# Mutating a minibinder against a GIY-YIG domain-containing protein

The target is a bacterial GIY-YIG domain-containing protein.

Target sequence: MSYKLNFDKPLEFKPQYFKGLSGVVGIYFIFMKKKKVTYPFRDSKLIYIGMSEKKTNSIASRLSDHYNGKSSNLGLQNYQKITDLMFTYLNFSIIQSIWKYRIEDFESYLLLDFVREFGVYPICNNKTGFPELGEGYEGIVTVDWNYFN

Starting minibinder: QLSPEYQSYLAELKEAAANNDKEGEFEIMRRVFKAMRADPNPSREERVIVHEELMKILTPEEYKQPAEAFLQ

Predicted complex (target, then binder):
Amino acid sequence: MSYKLNFDKPLEFKPQYFKGLSGVVGIYFIFMKKKKVTYPFRDSKLIYIGMSEKKTNSIASRLSDHYNGKSSNLGLQNYQKITDLMFTYLNFSIIQSIWKYRIEDFESYLLLDFVREFGVYPICNNKTGFPELGEGYEGIVTVDWNYFN
Amino acid sequence: QLSPEYQSYLAELKEAAANNDKEGEFEIMRRVFKAMRADPNPSREERVIVHEELMKILTPEEYKQPAEAFLQ
Repeated sequence: MSYKLNFDKPLEFKPQYFKGLSGVVGIYFIFMKKKKVTYPFRDSKLIYIGMSEKKTNSIASRLSDHYNGKSSNLGLQNYQKITDLMFTYLNFSIIQSIWKYRIEDFESYLLLDFVREFGVYPICNNKTGFPELGEGYEGIVTVDWNYFN
Repeated sequence: QLSPEYQSYLAELKEAAANNDKEGEFEIMRRVFKAMRADPNPSREERVIVHEELMKILTPEEYKQPAEAFLQ
């Protein structure tokens, strides 16, 4: 049985939209408002997939650090300077309802699925190689990547 | 499962890699990416198979260099 993962209404990548996410853990997605990356297999607005596992370093904290240039992610800083960004997120309780493994395995699943659909990691995810997933994860979740068209 | 077009590209890529023909590898990869991009929303299974076959021929770094050349 495959769970179809859908995303909520996009939010502008601005501090007023981060503060409601204090104490929220999960996966967040940063994408361009109007522009697309020409990925090898298919275009997407999506530029970054990030994770928060601790309420003391919540999605709000992570987004704020990216926004204020306090993270080590130079790619996000550069994109923020040249175009408007949006974000969306999946809180941990939603993830737990469909994913019985660790949250970092779900992040790896999403990254691998993105690579399969678009050909490489999101352009601001600074990773080498490709994520490794064990057997049994395939087909558990169907991601609506069209959300980021 | 894999269409003849992709089978042909993979065979050409194997030969180019065996001959250390880096310009040929890049051009063949360009053709693969163009073919994949021409097919809107379909063939997810085919994309997965093609990616898996490319990774048998190329290291992740050899794959990423031409793949990232398409990014803007």

None of these binders has been made or tested; all structures and binding effects are predictions.

## Round 1: R37F

Binder R37 lies in helix 2, and its contacts are unknown because the starting design has no reliable placement on the target. With R37F, would you predict a stronger or weaker binder?

Weaker, by prediction. Trading a positive charge for an aromatic ring leaves the placement uncertain, so no contact explains the loss. The starting design stays.

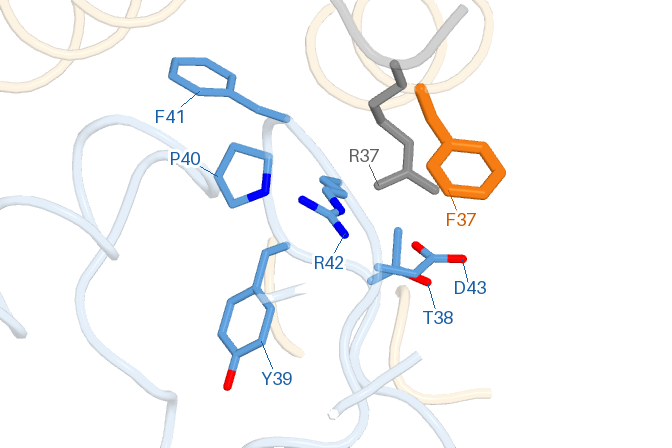
R37F is shown with the old side chain in gray, the new one in orange and target residues T38 through D43 in blue. Here and below, any dashes link polar atoms that lie close in one sampled model; some don't hold up in repeat predictions, and the text doesn't count them.

## Round 2: R44S and R47F

Two arginines in the binder's helix 3, neither with known partners, become serine and phenylalanine. Does the pair help or hurt predicted binding?

It hurts. The variant sheds two positive charges without finding a dependable binding mode. Neither mutation can be blamed individually, and both are dropped.

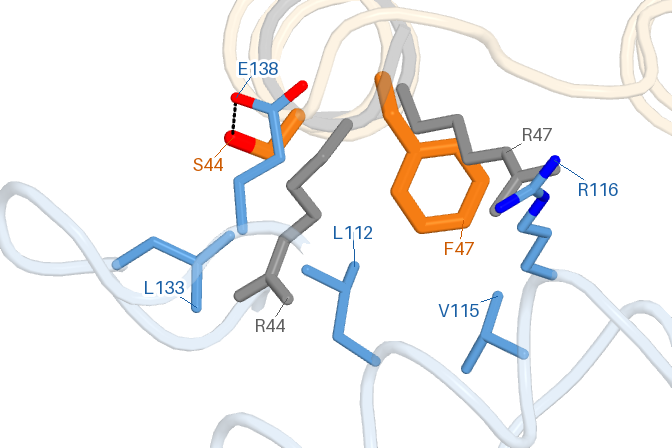
R44S and R47F appear near target L112, V115 and R116, with the old binder overlaid on the new pose.

## Round 3: M36W and L71D

M36W adds bulk to the binder's helix 2, and L71D puts an acid in helix 4. Neither original residue has established contacts. Would you tag this variant better, worse or a tie?

Worse, as modelled. Its position on the target is unresolved, and so is the cause.

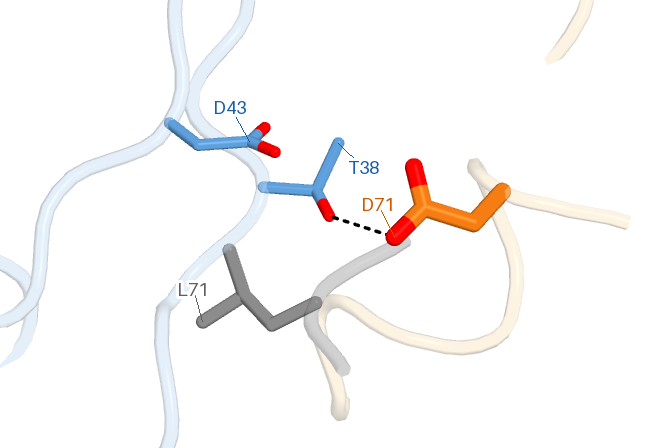
L71D is drawn with target T38 and D43, with the old binder superimposed on the new pose.

## Round 4: E61Y and L71H

In helix 4 of the starting design, an acid becomes aromatic and a leucine becomes the more polar histidine, both at sites with unknown partners. Is the pair expected to enhance or reduce affinity?

It is expected to reduce it. Both variants that replace L71 have lost ground, which may hint at a need for a hydrophobic side chain, but each carries a second mutation.

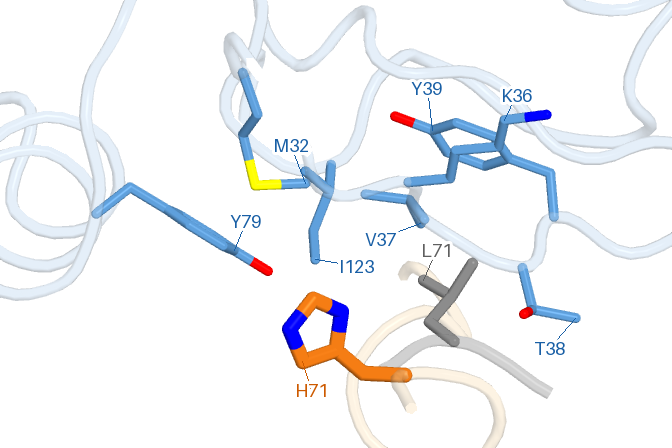
L71H is shown among target residues including V37, T38, Y39 and I123.

## Round 5: Y63F

What binder Y63, in helix 4, touches in the starting design is unclear. Would Y63F disrupt binding?

Yes, predicted binding suffers. Only a hydroxyl is removed, suggesting that this group is useful, though there is no trustworthy complex to show how.

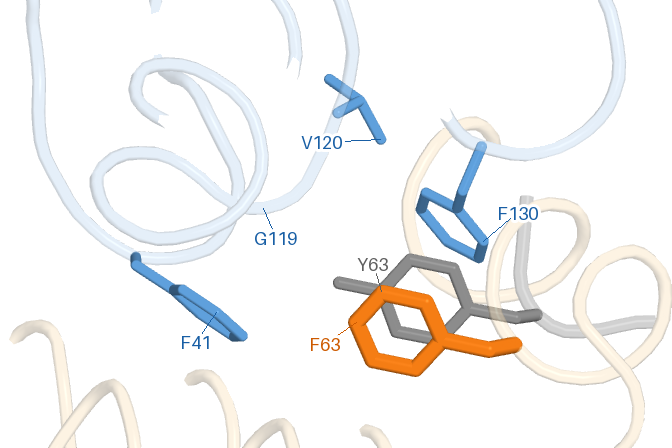
Y63F appears with target F41, G119, V120 and F130.

## Round 6: F70R

F70R replaces a ring of undetermined role in the binder's helix 4 with a long, positive side chain. Good idea or bad idea for binding?

Bad idea; computed binding drops. Losing hydrophobic surface could be the reason, but the docking is too uncertain to say.

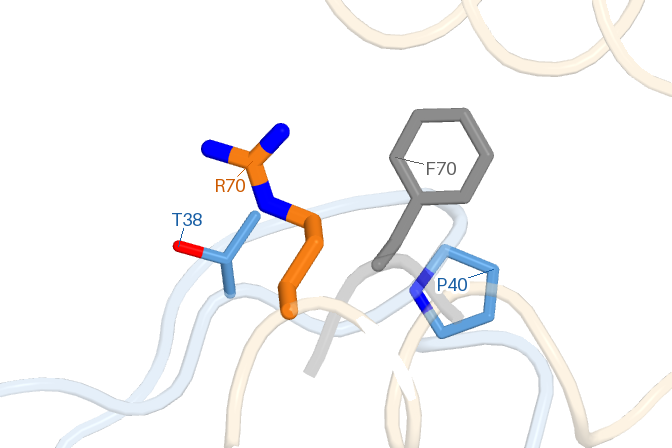
F70R is drawn beside target T38 and P40.

## Round 7: A67N

Binder A67 is a small helix 4 residue with no assigned contacts. If A67N were made, would you expect a stronger or weaker binder?

The prediction is weaker, again without a settled placement. Asparagine generally suits helices less well than alanine, which is one possible cause.

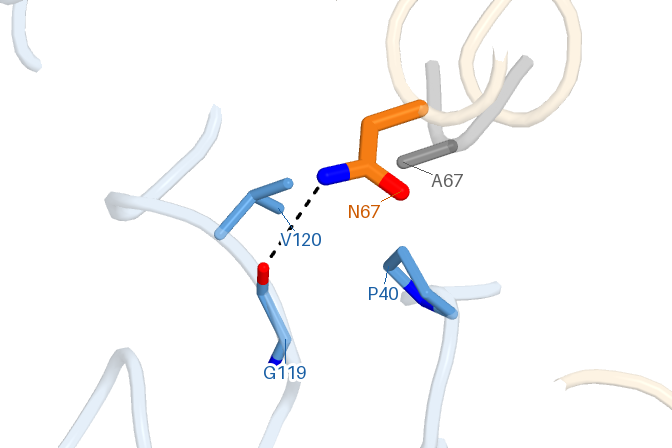
A67N is shown with target P40, G119 and V120.

## Round 8: R47D

R47D reverses a charge in the binder's helix 3, where the arginine's partners are undefined. Does it help or hurt?

It is predicted to hurt, and no clear interface emerges. Together with round 2, this suggests that the arginine is worth keeping.

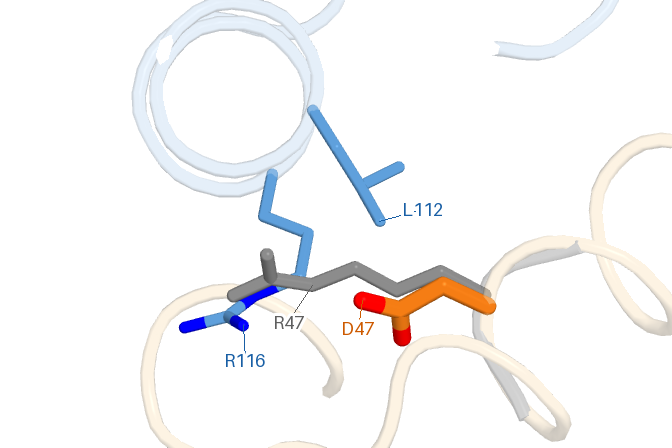
R47D appears with target L112 and R116, with the old binder laid over the new pose.

## Round 9: F33L and E61M

F33L removes a ring from the binder's helix 2, and E61M removes a charge from helix 4. Neither site has known contacts. Is the variant better, worse or a tie?

Worse, by prediction, with no reliable structure to explain why. The starting sequence remains the best design so far.

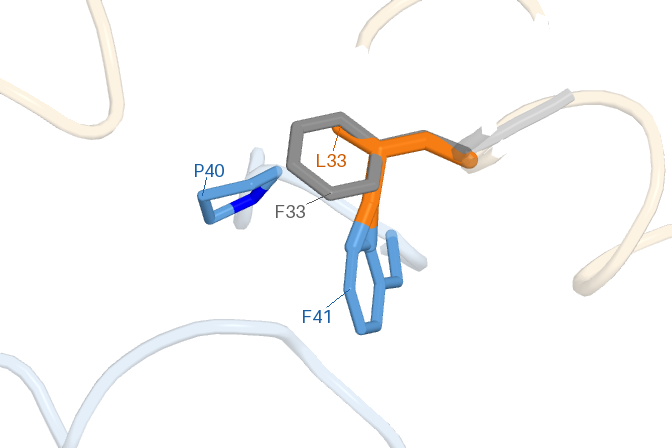
F33L is drawn near target P40 and F41, with the old binder overlaid on the new pose.

## Round 10: K64E

K64E turns a positive charge negative in the binder's helix 4, where the lysine has no identifiable partner. Is it expected to enhance or reduce affinity?

It is expected to enhance it greatly. The binder now takes a well-defined position, with E64 resting against target T128 and hydrogen bonding to the backbone of target G129. A carboxylate can accept a hydrogen bond from a backbone NH, which lysine cannot, and this may anchor the helix. K64E is carried forward.

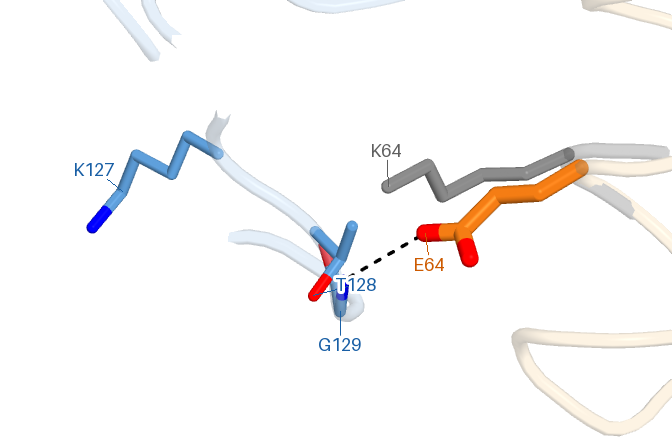
K64E is shown beside target K127, T128 and G129.

## Round 11: R37Q and H51F

In the K64E design, binder R37 hydrogen bonds to the backbone of target Y39, leans on P40 and F41, and forms a salt bridge with D43. Binder H51, in helix 3, touches target F41 and P131. Would R37Q with H51F disrupt binding?

No, predicted binding improves. Q37 retains the backbone bond and hydrogen bonds to target D43, while F51 lies against target F41, V115, R116 and F130. Elsewhere, binder E64 gains contact with target F130, and binder F70 shifts from target T38 to Y39.

Phenylalanine plausibly suits this largely nonpolar patch better than histidine, while glutamine preserves the polar links, but their contributions cannot be separated. Both join K64E in the best design so far.

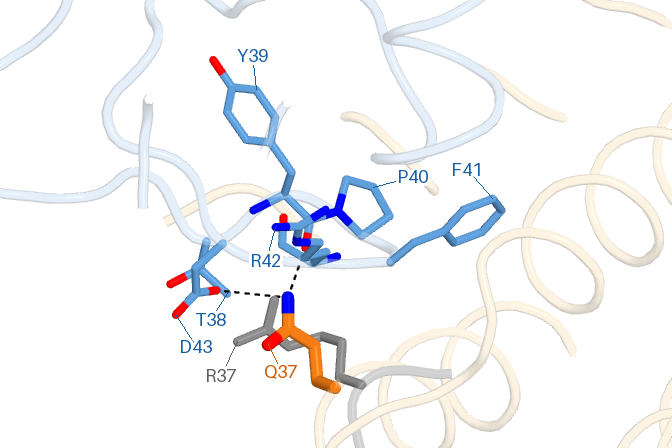
R37Q appears alongside the target stretch from T38 to D43.

## Round 12: F33W

Binder F33, in helix 2, sits against target P40 and F41. Is enlarging it to tryptophan a good or bad idea for binding?

Bad idea; predicted binding falls sharply. The binder adopts a different pose, in which W33 touches target T38 instead. The larger ring probably does not fit where phenylalanine does, so F33 stays.

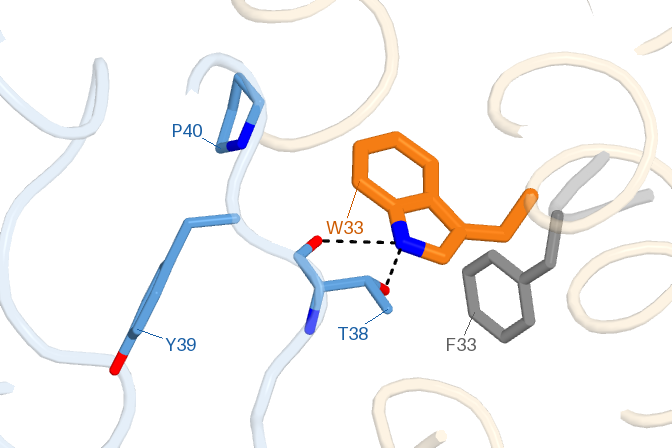
F33W is drawn with target T38, Y39 and P40, with the old binder superimposed on the new pose.

## Round 13: E52A and Y63M

Binder E52, in helix 3, only grazes target R116. Binder Y63 contacts target G119 and F130 and hydrogen bonds to the G119 backbone. With E52A and Y63M, would you call the binder stronger or weaker?

Much weaker, as modelled, and it no longer docks reliably. Methionine lacks both the ring and the hydroxyl of tyrosine, but the lost charge at position 52 could also be responsible. Neither mutation is kept.

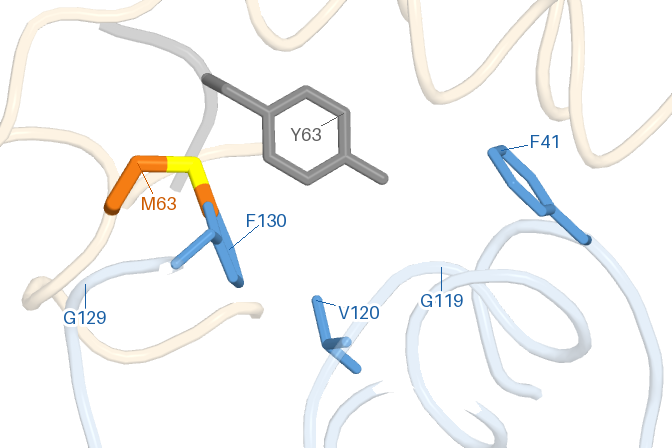
Y63M appears near target F41, G119 and F130, with the variant overlaid on the earlier design's pose.

## Round 14: E52D

E52D shortens the binder acid that brushes target R116. Does it help or hurt?

Neither; predicted binding is about the same. D52 forms a salt bridge with target R116, and binder R44 is no longer close to that like charge. These changes look favorable but bring no clear gain, perhaps because glutamate already supplies the useful negative charge. The best design so far keeps E52.

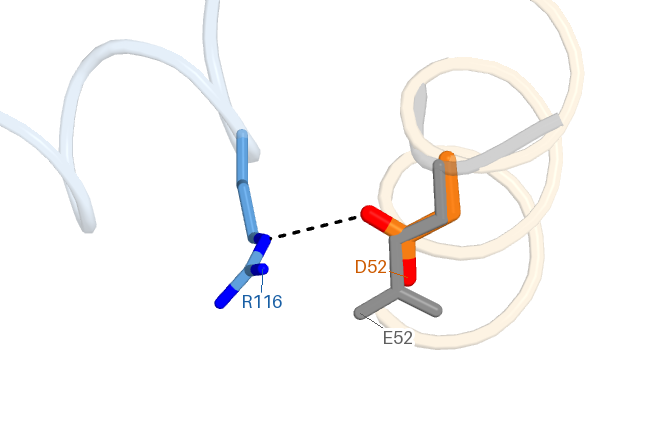
E52D is shown with target R116.

## Round 15: Q37E

Binder Q37 hydrogen bonds to target D43 and the backbone of target Y39. Q37E swaps its amide for a similarly sized carboxylate. Better, worse or a tie?

Far worse, by prediction, and the defined binding mode disappears. Charged glutamate cannot donate hydrogen bonds as glutamine and arginine do, and it probably repels target D43. The phenylalanine of round 1 also lacks a donor. Q37 stays.

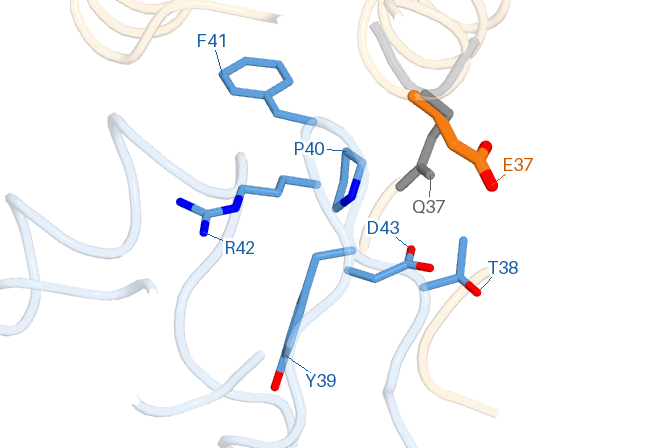
Q37E is drawn with target T38 through D43, with the variant placed on the earlier design's pose.

## Round 16: E52A

E52A now comes alone, removing the binder carboxylate that makes only marginal contact with target R116. Is it expected to enhance or reduce affinity?

It is expected to reduce it severely, and the binder's placement becomes uncertain. So slight a contact does not explain so large a loss. Since aspartate is tolerated, negative charge here may offset the repulsion between binder R44 and target R116. E52 is retained, and the loss in round 13 cannot be pinned on Y63M.

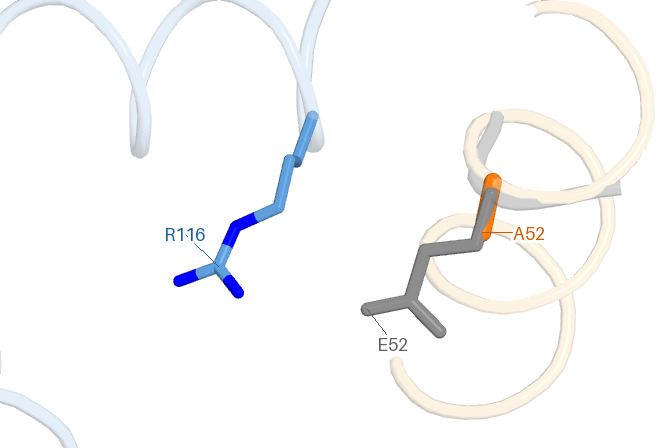
E52A appears with target R116, with the variant superimposed on the earlier design's pose.

## Round 17: L71M

Binder L71, in helix 4, rests on target Y39 and I123. Would L71M disrupt binding?

No, it enhances predicted binding. M71 keeps both partners and also reaches target P40 and V120. Binder F70 loses its contact with target Y39, and a backbone hydrogen bond between binder Q72 and target T38 goes too. The longer, flexible methionine seems to fill the hydrophobic patch well enough to outweigh these losses, and it is kept.

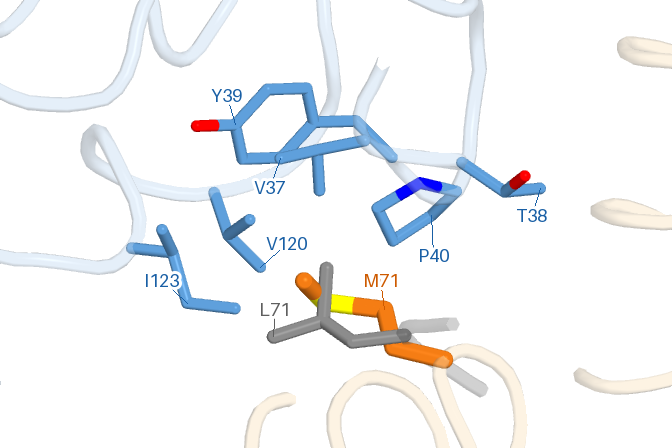
L71M is shown among target residues including Y39, P40, V120 and I123.

## The design with R37Q, H51F, K64E and L71M

The best design overall carries these four mutations. It has a confidently modelled interface and is predicted to bind far better than the start.

Final sequence: QLSPEYQSYLAELKEAAANNDKEGEFEIMRRVFKAMQADPNPSREERVIVFEELMKILTPEEYEQPAEAFMQ

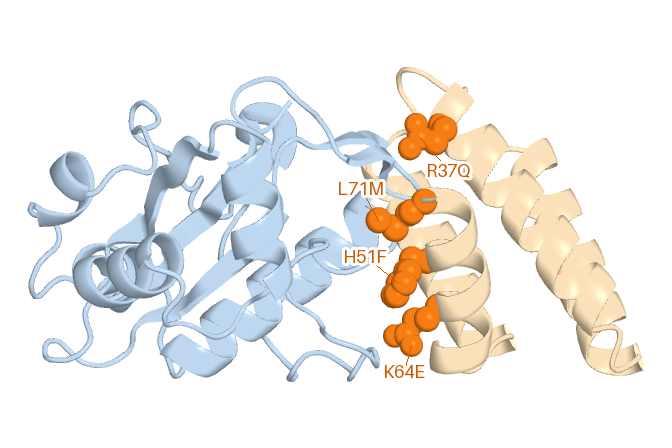
The whole final complex shows the target in pale blue and the binder in pale orange, with the mutated side chains as orange spheres.

## What this target wants from a binder

The predictions favor hydrophobic side chains over target P40, F41 and F130. Binder F33, M36 and F51 gather around target F41, while binder F51, M55, P60 and Y63 cover target F130. Binder F70 and M71 meet target P40, and methionine is preferred to leucine at position 71.

They also favor hydrogen bonds to the target's backbone: an acceptor such as glutamate at binder position 64 for target G129, a donor such as glutamine at 37 for target Y39, and probably the tyrosine hydroxyl at 63 for target G119. Along the target's helix, binder R44 pairs with target D113 and E117, and binder R47 with target E117. Binder position 52, near target R116, accepts either acid.

The changes to avoid most, according to the predictions, are tryptophan at binder position 33, an acid at 37 facing target D43, and removing the negative charge at 52, however minor its contact looks.